The starting design was a 92-residue minibinder against the regulatory protein ArsR from Thermovibrio. Its third and fourth helices lay across a target loop and the helix that follows it.

Target sequence: MKFERFSEAVKILGDRTRLRLIRLLMERPVFVCEASAVLGLSTPTVSVHFSKLKQFGFVKDRKEGQKVMYSLAEPPDPCLKLVLEGVLQYLRTSDEFDEDIERLKSVDISKVCPYEGGNSEEENA

Starting binder: GLPEEIERRYREGGLRGLFEAMAEVMASYFDGELERVDYNIEQEKRMYREDPEKLRRDFEEAVRVGYDDPEIRRRMRRVVDLFMRIIMREGQ

In silico complex, binder last:
């Protein structure tokens, strides 16, 4: 791995929003719409942050109908794998994002995410 | 061009059309790197109702994070400004 790529990957992990997202994923895989509601951020903002994490293999995604689910992944680079493990160990013992985790436990997917492929009579605003 | 298309989407679909246009514009940058932007208009509408200026800052963050090319960033900031001007007219 070239130095510049490694340096960028470490900088990607130094962002508060991206650490909030990683902390959610330590609990369980989450849909983008869930993370958006829990963090109080727009869907585009959450999506671009997940994209940056995915770029270096810290997370992976899976399409489920109209929704996209993210989960933690193992970076293929051995050094980035160790860096991520250090970040996860810190986050496991920190209480900084406890409020986010409480909101994740109470989030209602039927209220915050789009419906899968059915007839919906939802109102347009 | 893009400003006229955004105005058309708002005129035809209201806030839903506007936020769909925003999601499509954001997704175009990531077409080769993201599978797609997962759209949730209800979250953006809620954010607008609670604090429109926070929504502006949120969209500006998406531009900052999502685009590396300075020219694209400049264009996208102008798009965010247009969205916010339209939204503010609606909120009066």

Binder Gln43, Glu44 and Asp58 hydrogen-bonded along the target stretch from Ser36 to Thr45. Farther on, binder Val65 rested against target Val48, His49 and Lys52, and binder Asp68 formed a salt bridge with that lysine. All structures and binding outcomes here were computed, not measured. Each candidate was built on and compared with the best design so far, the template.

Tyrosine 67 to phenylalanine in the binder: likely a poorer binder than the template. The tyrosine had no lasting target contact, yet without its hydroxyl the complex could not be modelled reliably. The contacts did not explain why.

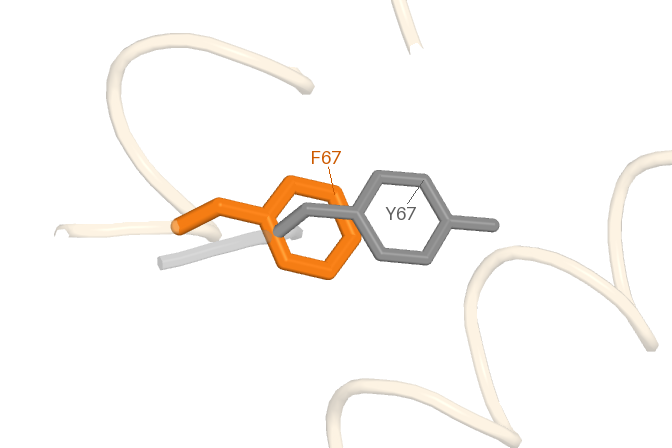
Tyrosine 67 to phenylalanine, with no target residue near enough to draw; close-ups show old side chains in gray, new ones in orange and target residues in blue. Here and below, any dashes link polar atoms that lie close in one sampled model; the description keeps to bonds found in a majority of the models.

All told, the candidate with aspartate 38 to tyrosine, glutamine 43 to serine and aspartate 58 to leucine was predicted to bind far more weakly, with no dependable placement. Binder Asp58 had hydrogen-bonded to target Ser42 and Thr45, which a leucine side chain cannot do, and serine may have been too short to replace Gln43.

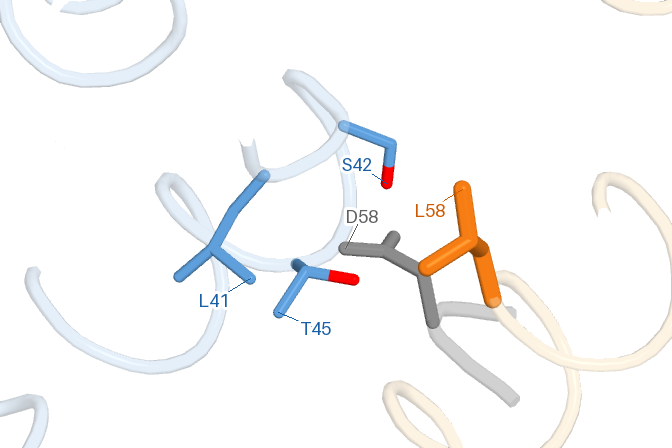
Aspartate 58 to leucine, with target Leu41, Ser42 and Thr45.

If lysine 54 was changed to asparagine, the binder was expected to bind better, and this became the template. The lysine, in the fourth helix, had only grazed target Gly40, and the asparagine made no consistent contact. Binder Glu61 and Asp68 even lost polar links, so the contacts left the gain unexplained.

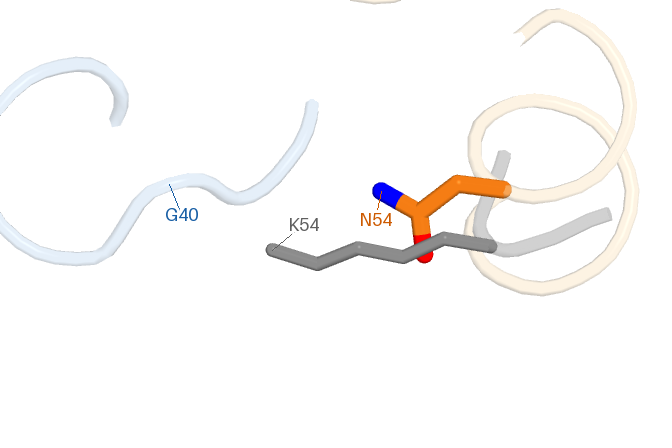
Lysine 54 to asparagine, beside target Gly40.

Glutamine 43 to glutamate: likely a far poorer binder. The glutamine had hydrogen-bonded to the backbone of target Ser36 and Leu41, whereas glutamate merely brushed target Ala37. An amide can donate hydrogen bonds and a charged carboxylate cannot, which probably mattered here.

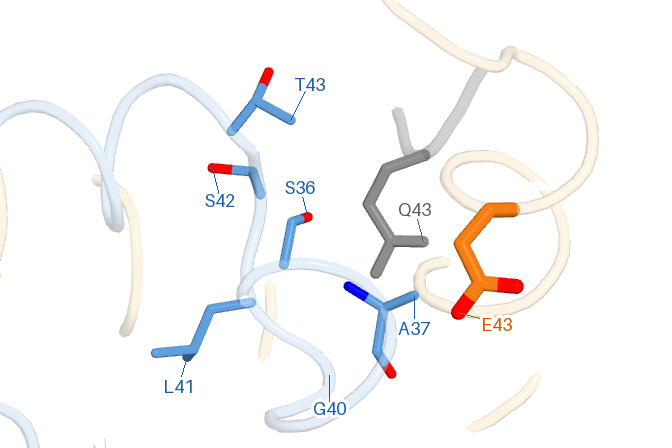
Glutamine 43 to glutamate, with target Ser36, Ala37 and Gly40 through Thr43.

Taken together, glutamate 44 to leucine, alanine 62 to glutamine and valine 65 to tryptophan gave stronger predicted binding and a new template. The binder shifted, and Leu44 gave up the glutamate's hydrogen bonds to target Thr43, while Gln62 added bonds to target Ser42 and Thr45. Binder Trp65 lay against target His49 and Lys52 and now reached Arg18. A broad aromatic ring suits such long, positively charged side chains, though no change could be credited alone.

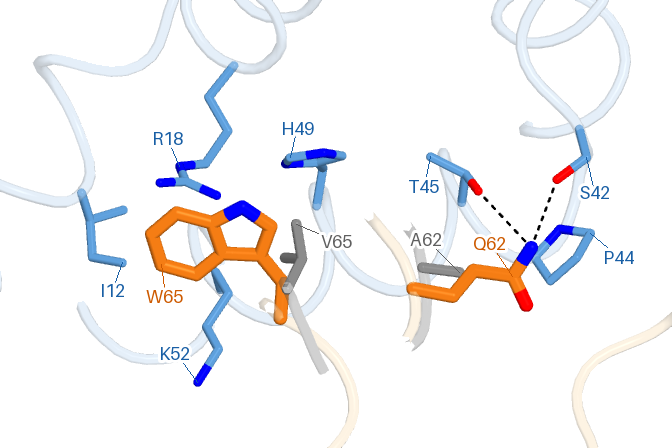
Valine 65 to tryptophan and alanine 62 to glutamine, with target residues including Arg18, Ser42, Thr45, His49 and Lys52.

With glutamate 35 to arginine, valine 37 to leucine and tryptophan 65 to arginine, the binder was expected to bind far worse, and it found no convincing position. Binder Glu35 had paired with target Lys63, and Trp65 had sat by target Arg18 and Lys52, so both arginines plausibly faced like charges.

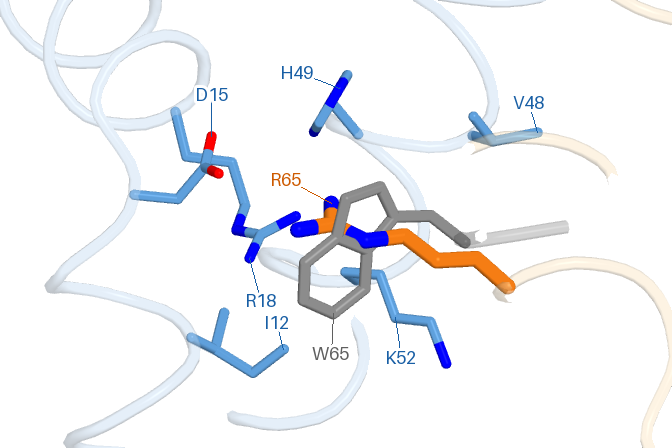
Tryptophan 65 to arginine, overlaid on the template's pose, with target residues including Arg18, His49 and Lys52.

Glutamate 60 to arginine: likely a much poorer binder than the template. Neither residue kept a target contact, but the binder moved. Reversing a charge on the fourth helix may have acted indirectly.

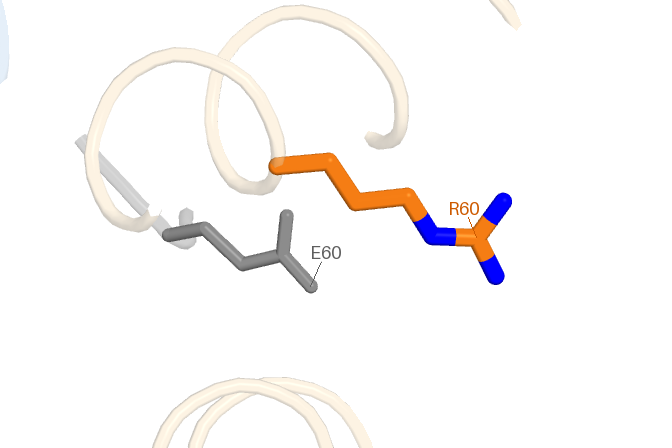
Glutamate 60 to arginine, with no target residue close enough to show.

Overall, the candidate with glutamine 43 to threonine, glutamine 62 to asparagine and tryptophan 65 to glutamine was predicted to bind much more weakly, with no reliable complex. The shorter residues at binder positions 43 and 62 may have fallen short of their hydrogen-bond partners, and the ring against target Arg18 was gone.

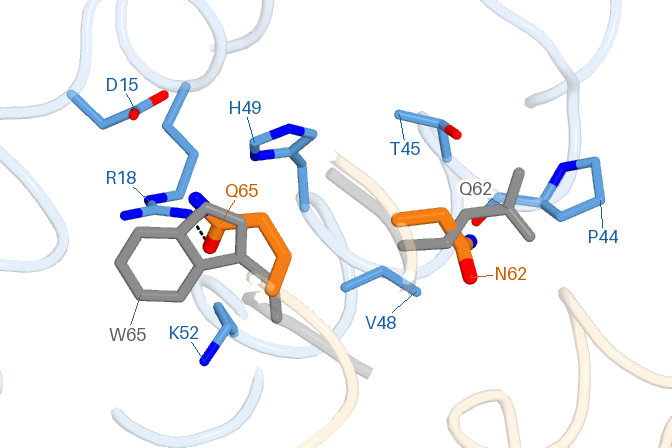
Tryptophan 65 to glutamine and glutamine 62 to asparagine, with target residues including Arg18, Thr45, His49 and Lys52.

Given glutamine 43 to leucine, methionine 47 to glutamine and tryptophan 65 to tyrosine, the binder was expected to bind far worse. Its placement was again uncertain. Tyrosine kept a ring at position 65, but leucine could not reproduce binder Gln43's bonds to target Ser36, Leu41 and Thr43, so this was no clean test of the ring.

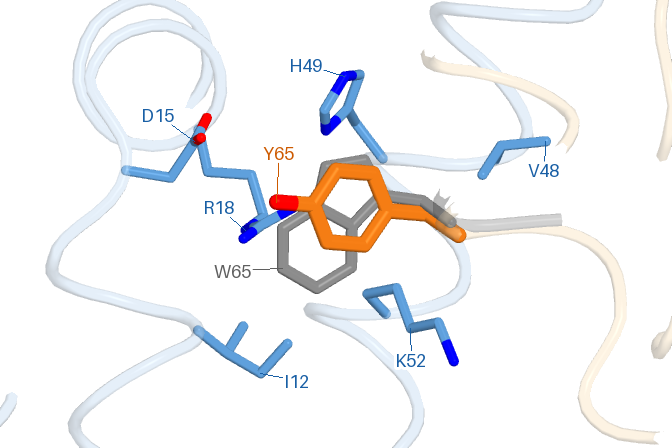
Tryptophan 65 to tyrosine, with target residues including Arg18, Val48, His49 and Lys52.

Leucine 34 to alanine, tyrosine 39 to phenylalanine and asparagine 40 to tyrosine: likely a better binder, and it took over as the template. The binder settled differently, with Phe39 against target Val112, Cys113 and Pro114, where the old tyrosine had touched target Pro44. Binder Tyr40 now covered that proline and target Ser42, Phe30 gained target Ser47 and Val48, and Ala34 stayed clear. The wider nonpolar contact probably helped.

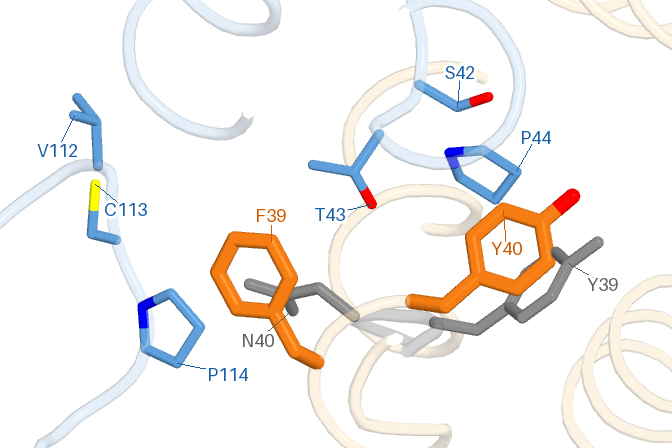
Tyrosine 39 to phenylalanine and asparagine 40 to tyrosine, with the old binder overlaid on the new pose, by target Ser42 through Pro44 and Val112 through Pro114.

On balance, methionine 26 to tyrosine, glutamine 43 to glutamate and tryptophan 65 to valine gave weaker predicted binding. Binder Tyr26 stayed off the target, Glu43 kept target Thr43 but lost Ser36, and Val65 no longer reached target Arg18.

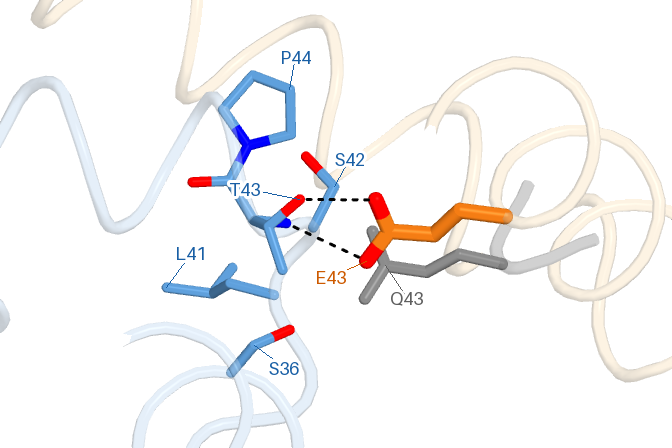
Glutamine 43 to glutamate, with target Ser36 and Leu41 through Pro44.

If methionine 26 went to tyrosine, glycine 32 to alanine and tryptophan 65 to valine, the binder was expected to bind far worse. Binder Val65 again missed target Arg18, and Phe30 left target Ser47 and Val48. Binder Ala32 made no lasting contact, but replacing a flexible glycine may have strained that loop.

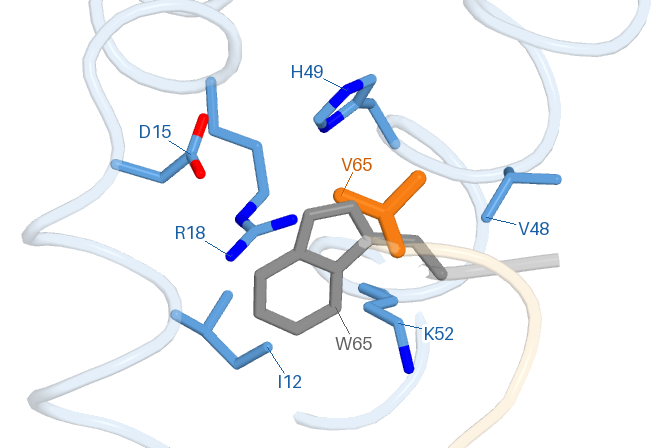
Tryptophan 65 to valine, with target residues including Arg18, Val48, His49 and Lys52.

Phenylalanine 39 to tyrosine, glutamine 62 to lysine and glycine 66 to asparagine: likely a far poorer binder, with no trustworthy placement. Binder Gln62 had lightly touched target Ser42, Pro44 and Thr45, and Gly66 had skimmed target Val48, so longer side chains may have crowded the interface.

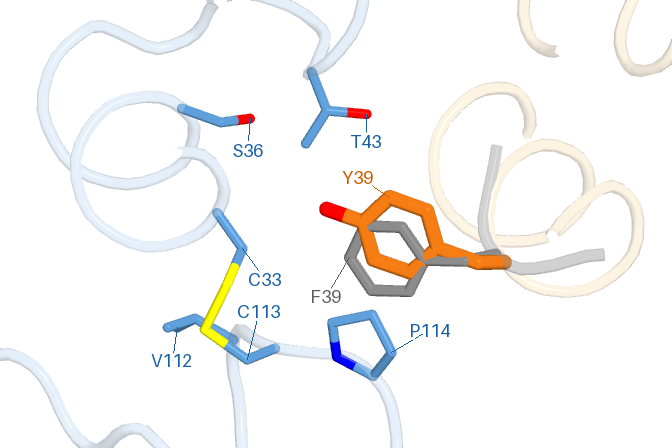
Phenylalanine 39 to tyrosine, overlaid on the template's pose, with target residues including Val112, Cys113 and Pro114.

All told, the candidate with glutamine 43 to glutamate, arginine 56 to leucine and tryptophan 65 to valine was predicted to bind far more weakly. Binder position 56 lay outside the interface, while the other changes again cost contact with target Ser36 and Arg18. The binder shifted, and a new salt bridge from its Arg64 to target Asp15 apparently did not compensate.

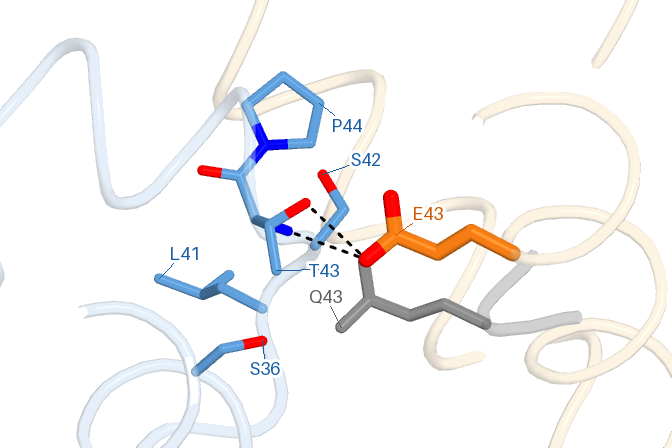
Glutamine 43 to glutamate, near target Ser36, Ser42 and Thr43.

With aspartate 58 to glutamate, glutamine 62 to arginine and tryptophan 65 to isoleucine, the binder was expected to bind much worse. Binder Glu58 and Arg62 both hydrogen-bonded to target Thr45, but the longer acid lost the aspartate's close fit against target Leu41 and Thr45. The binder moved, and its Ile65 retained only target His49.

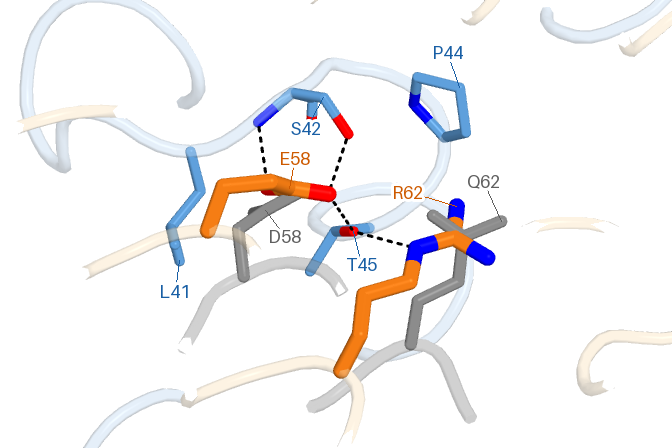
Aspartate 58 to glutamate and glutamine 62 to arginine, with target Leu41, Ser42, Pro44 and Thr45.

Arginine 36 to lysine, phenylalanine 39 to tyrosine and glutamate 61 to aspartate: likely a poorer binder than the template. Binder Lys36 lost the arginine's faint contacts, and Tyr39 hydrogen-bonded to the backbone of target Val112 but left Cys113. The shorter binder Asp61 kept its bond to target His49 without reaching Thr17.

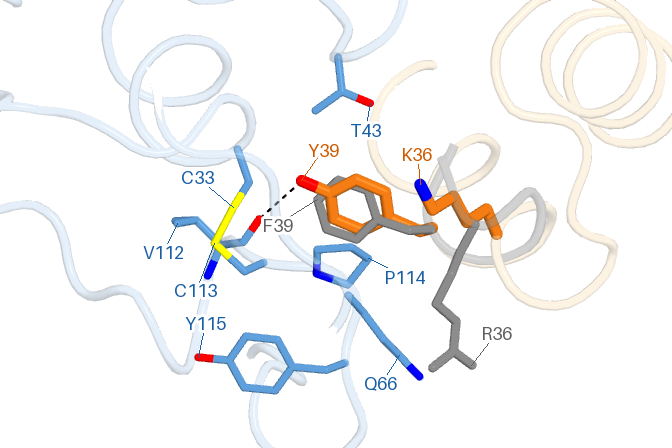
Phenylalanine 39 to tyrosine and arginine 36 to lysine, with target residues including Gln66 and Val112 through Tyr115.

The candidate with methionine 26 to tyrosine alone was predicted to bind more weakly. This second-helix position gained contact with target Pro44, and binder Gln62 gained hydrogen bonds, so the contacts did not account for the decline.

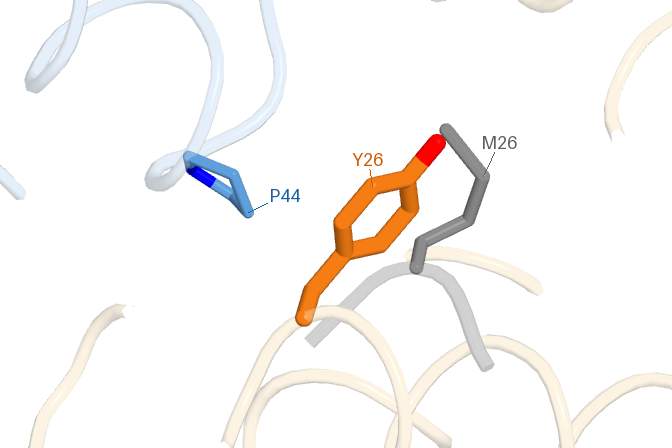
Methionine 26 to tyrosine, beside target Pro44.

If only glutamine 43 to glutamate was made on this template, the binder was expected to bind worse. Glutamate held target Thr43 but lost the bond to Ser36, again suggesting that the site preferred an amide.

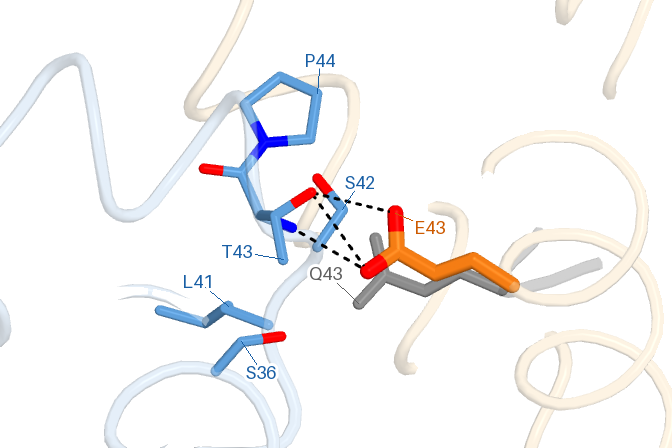
Glutamine 43 to glutamate, with target Ser36, Leu41, Ser42, Thr43 and Pro44.

Glutamate 35 to asparagine, phenylalanine 39 to asparagine and glutamine 43 to tyrosine: likely a poorer binder. As the binder shifted, its Asn35 left target Thr43, and the small, polar Asn39 kept only target Pro114. Binder Tyr43 bonded to the backbone of target Gly40 but lost Ser36 and Thr43.

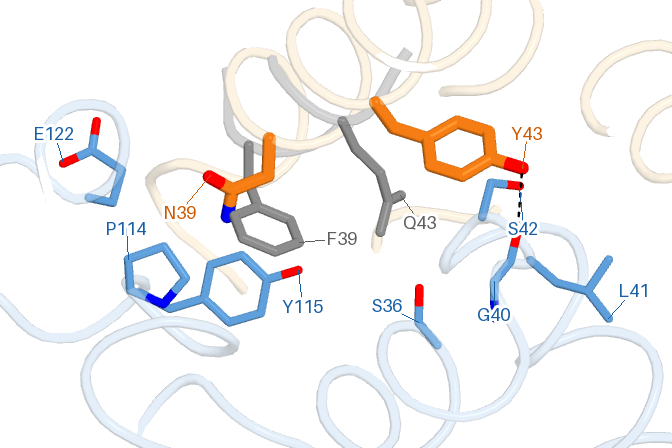
Glutamine 43 to tyrosine and phenylalanine 39 to asparagine, with target residues including Ser36, Gly40, Ser42 and Pro114.

The best design overall carried Ala34, Phe39, Tyr40, Leu44, Asn54, Gln62 and Trp65. It was predicted to bind far better than the start, with a confidently modelled interface in which its Asn54 now hydrogen-bonded to the backbone of target Gly40.

Final binder: GLPEEIERRYREGGLRGLFEAMAEVMASYFDGEAERVDFYIEQLKRMYREDPENLRRDFEEQVRWGYDDPEIRRRMRRVVDLFMRIIMREGQ

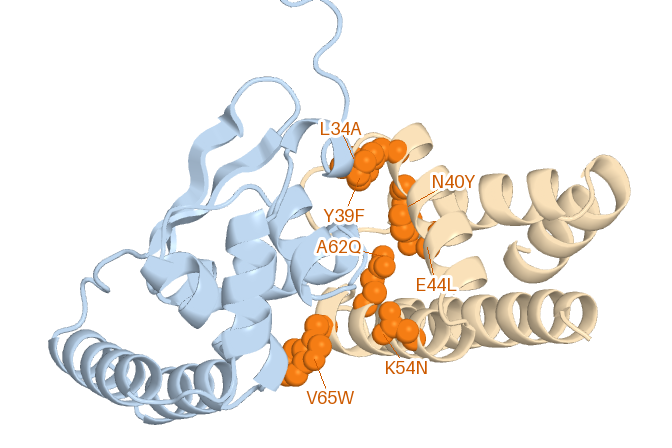
The whole final complex, with the target in pale blue, the binder in pale orange and side chains that differ from the start as orange spheres.

For this target, the predictions favored a polar center flanked by aromatic rings. In the center, they favored glutamine at binder position 43 for target Ser36 and Thr43, aspartate at 58 for target Ser42 and Thr45, and glutamate at 61 for target Thr17 and His49. Around it, they favored binder Trp65 against target Arg18, Val48, His49 and Lys52, with binder Asp68 pairing with that lysine. Binder Phe39 suited target Val112 through Pro114, and binder Tyr40 and Phe30 covered target Pro44.

The predictions argued most directly against glutamate at binder position 43, tyrosine at 26, arginine at 60 and phenylalanine at 67, each tested alone. Replacing Trp65, Phe39 or Asp58, or putting a positive charge at 62, also fared badly, but always alongside other changes, so those warnings were less certain.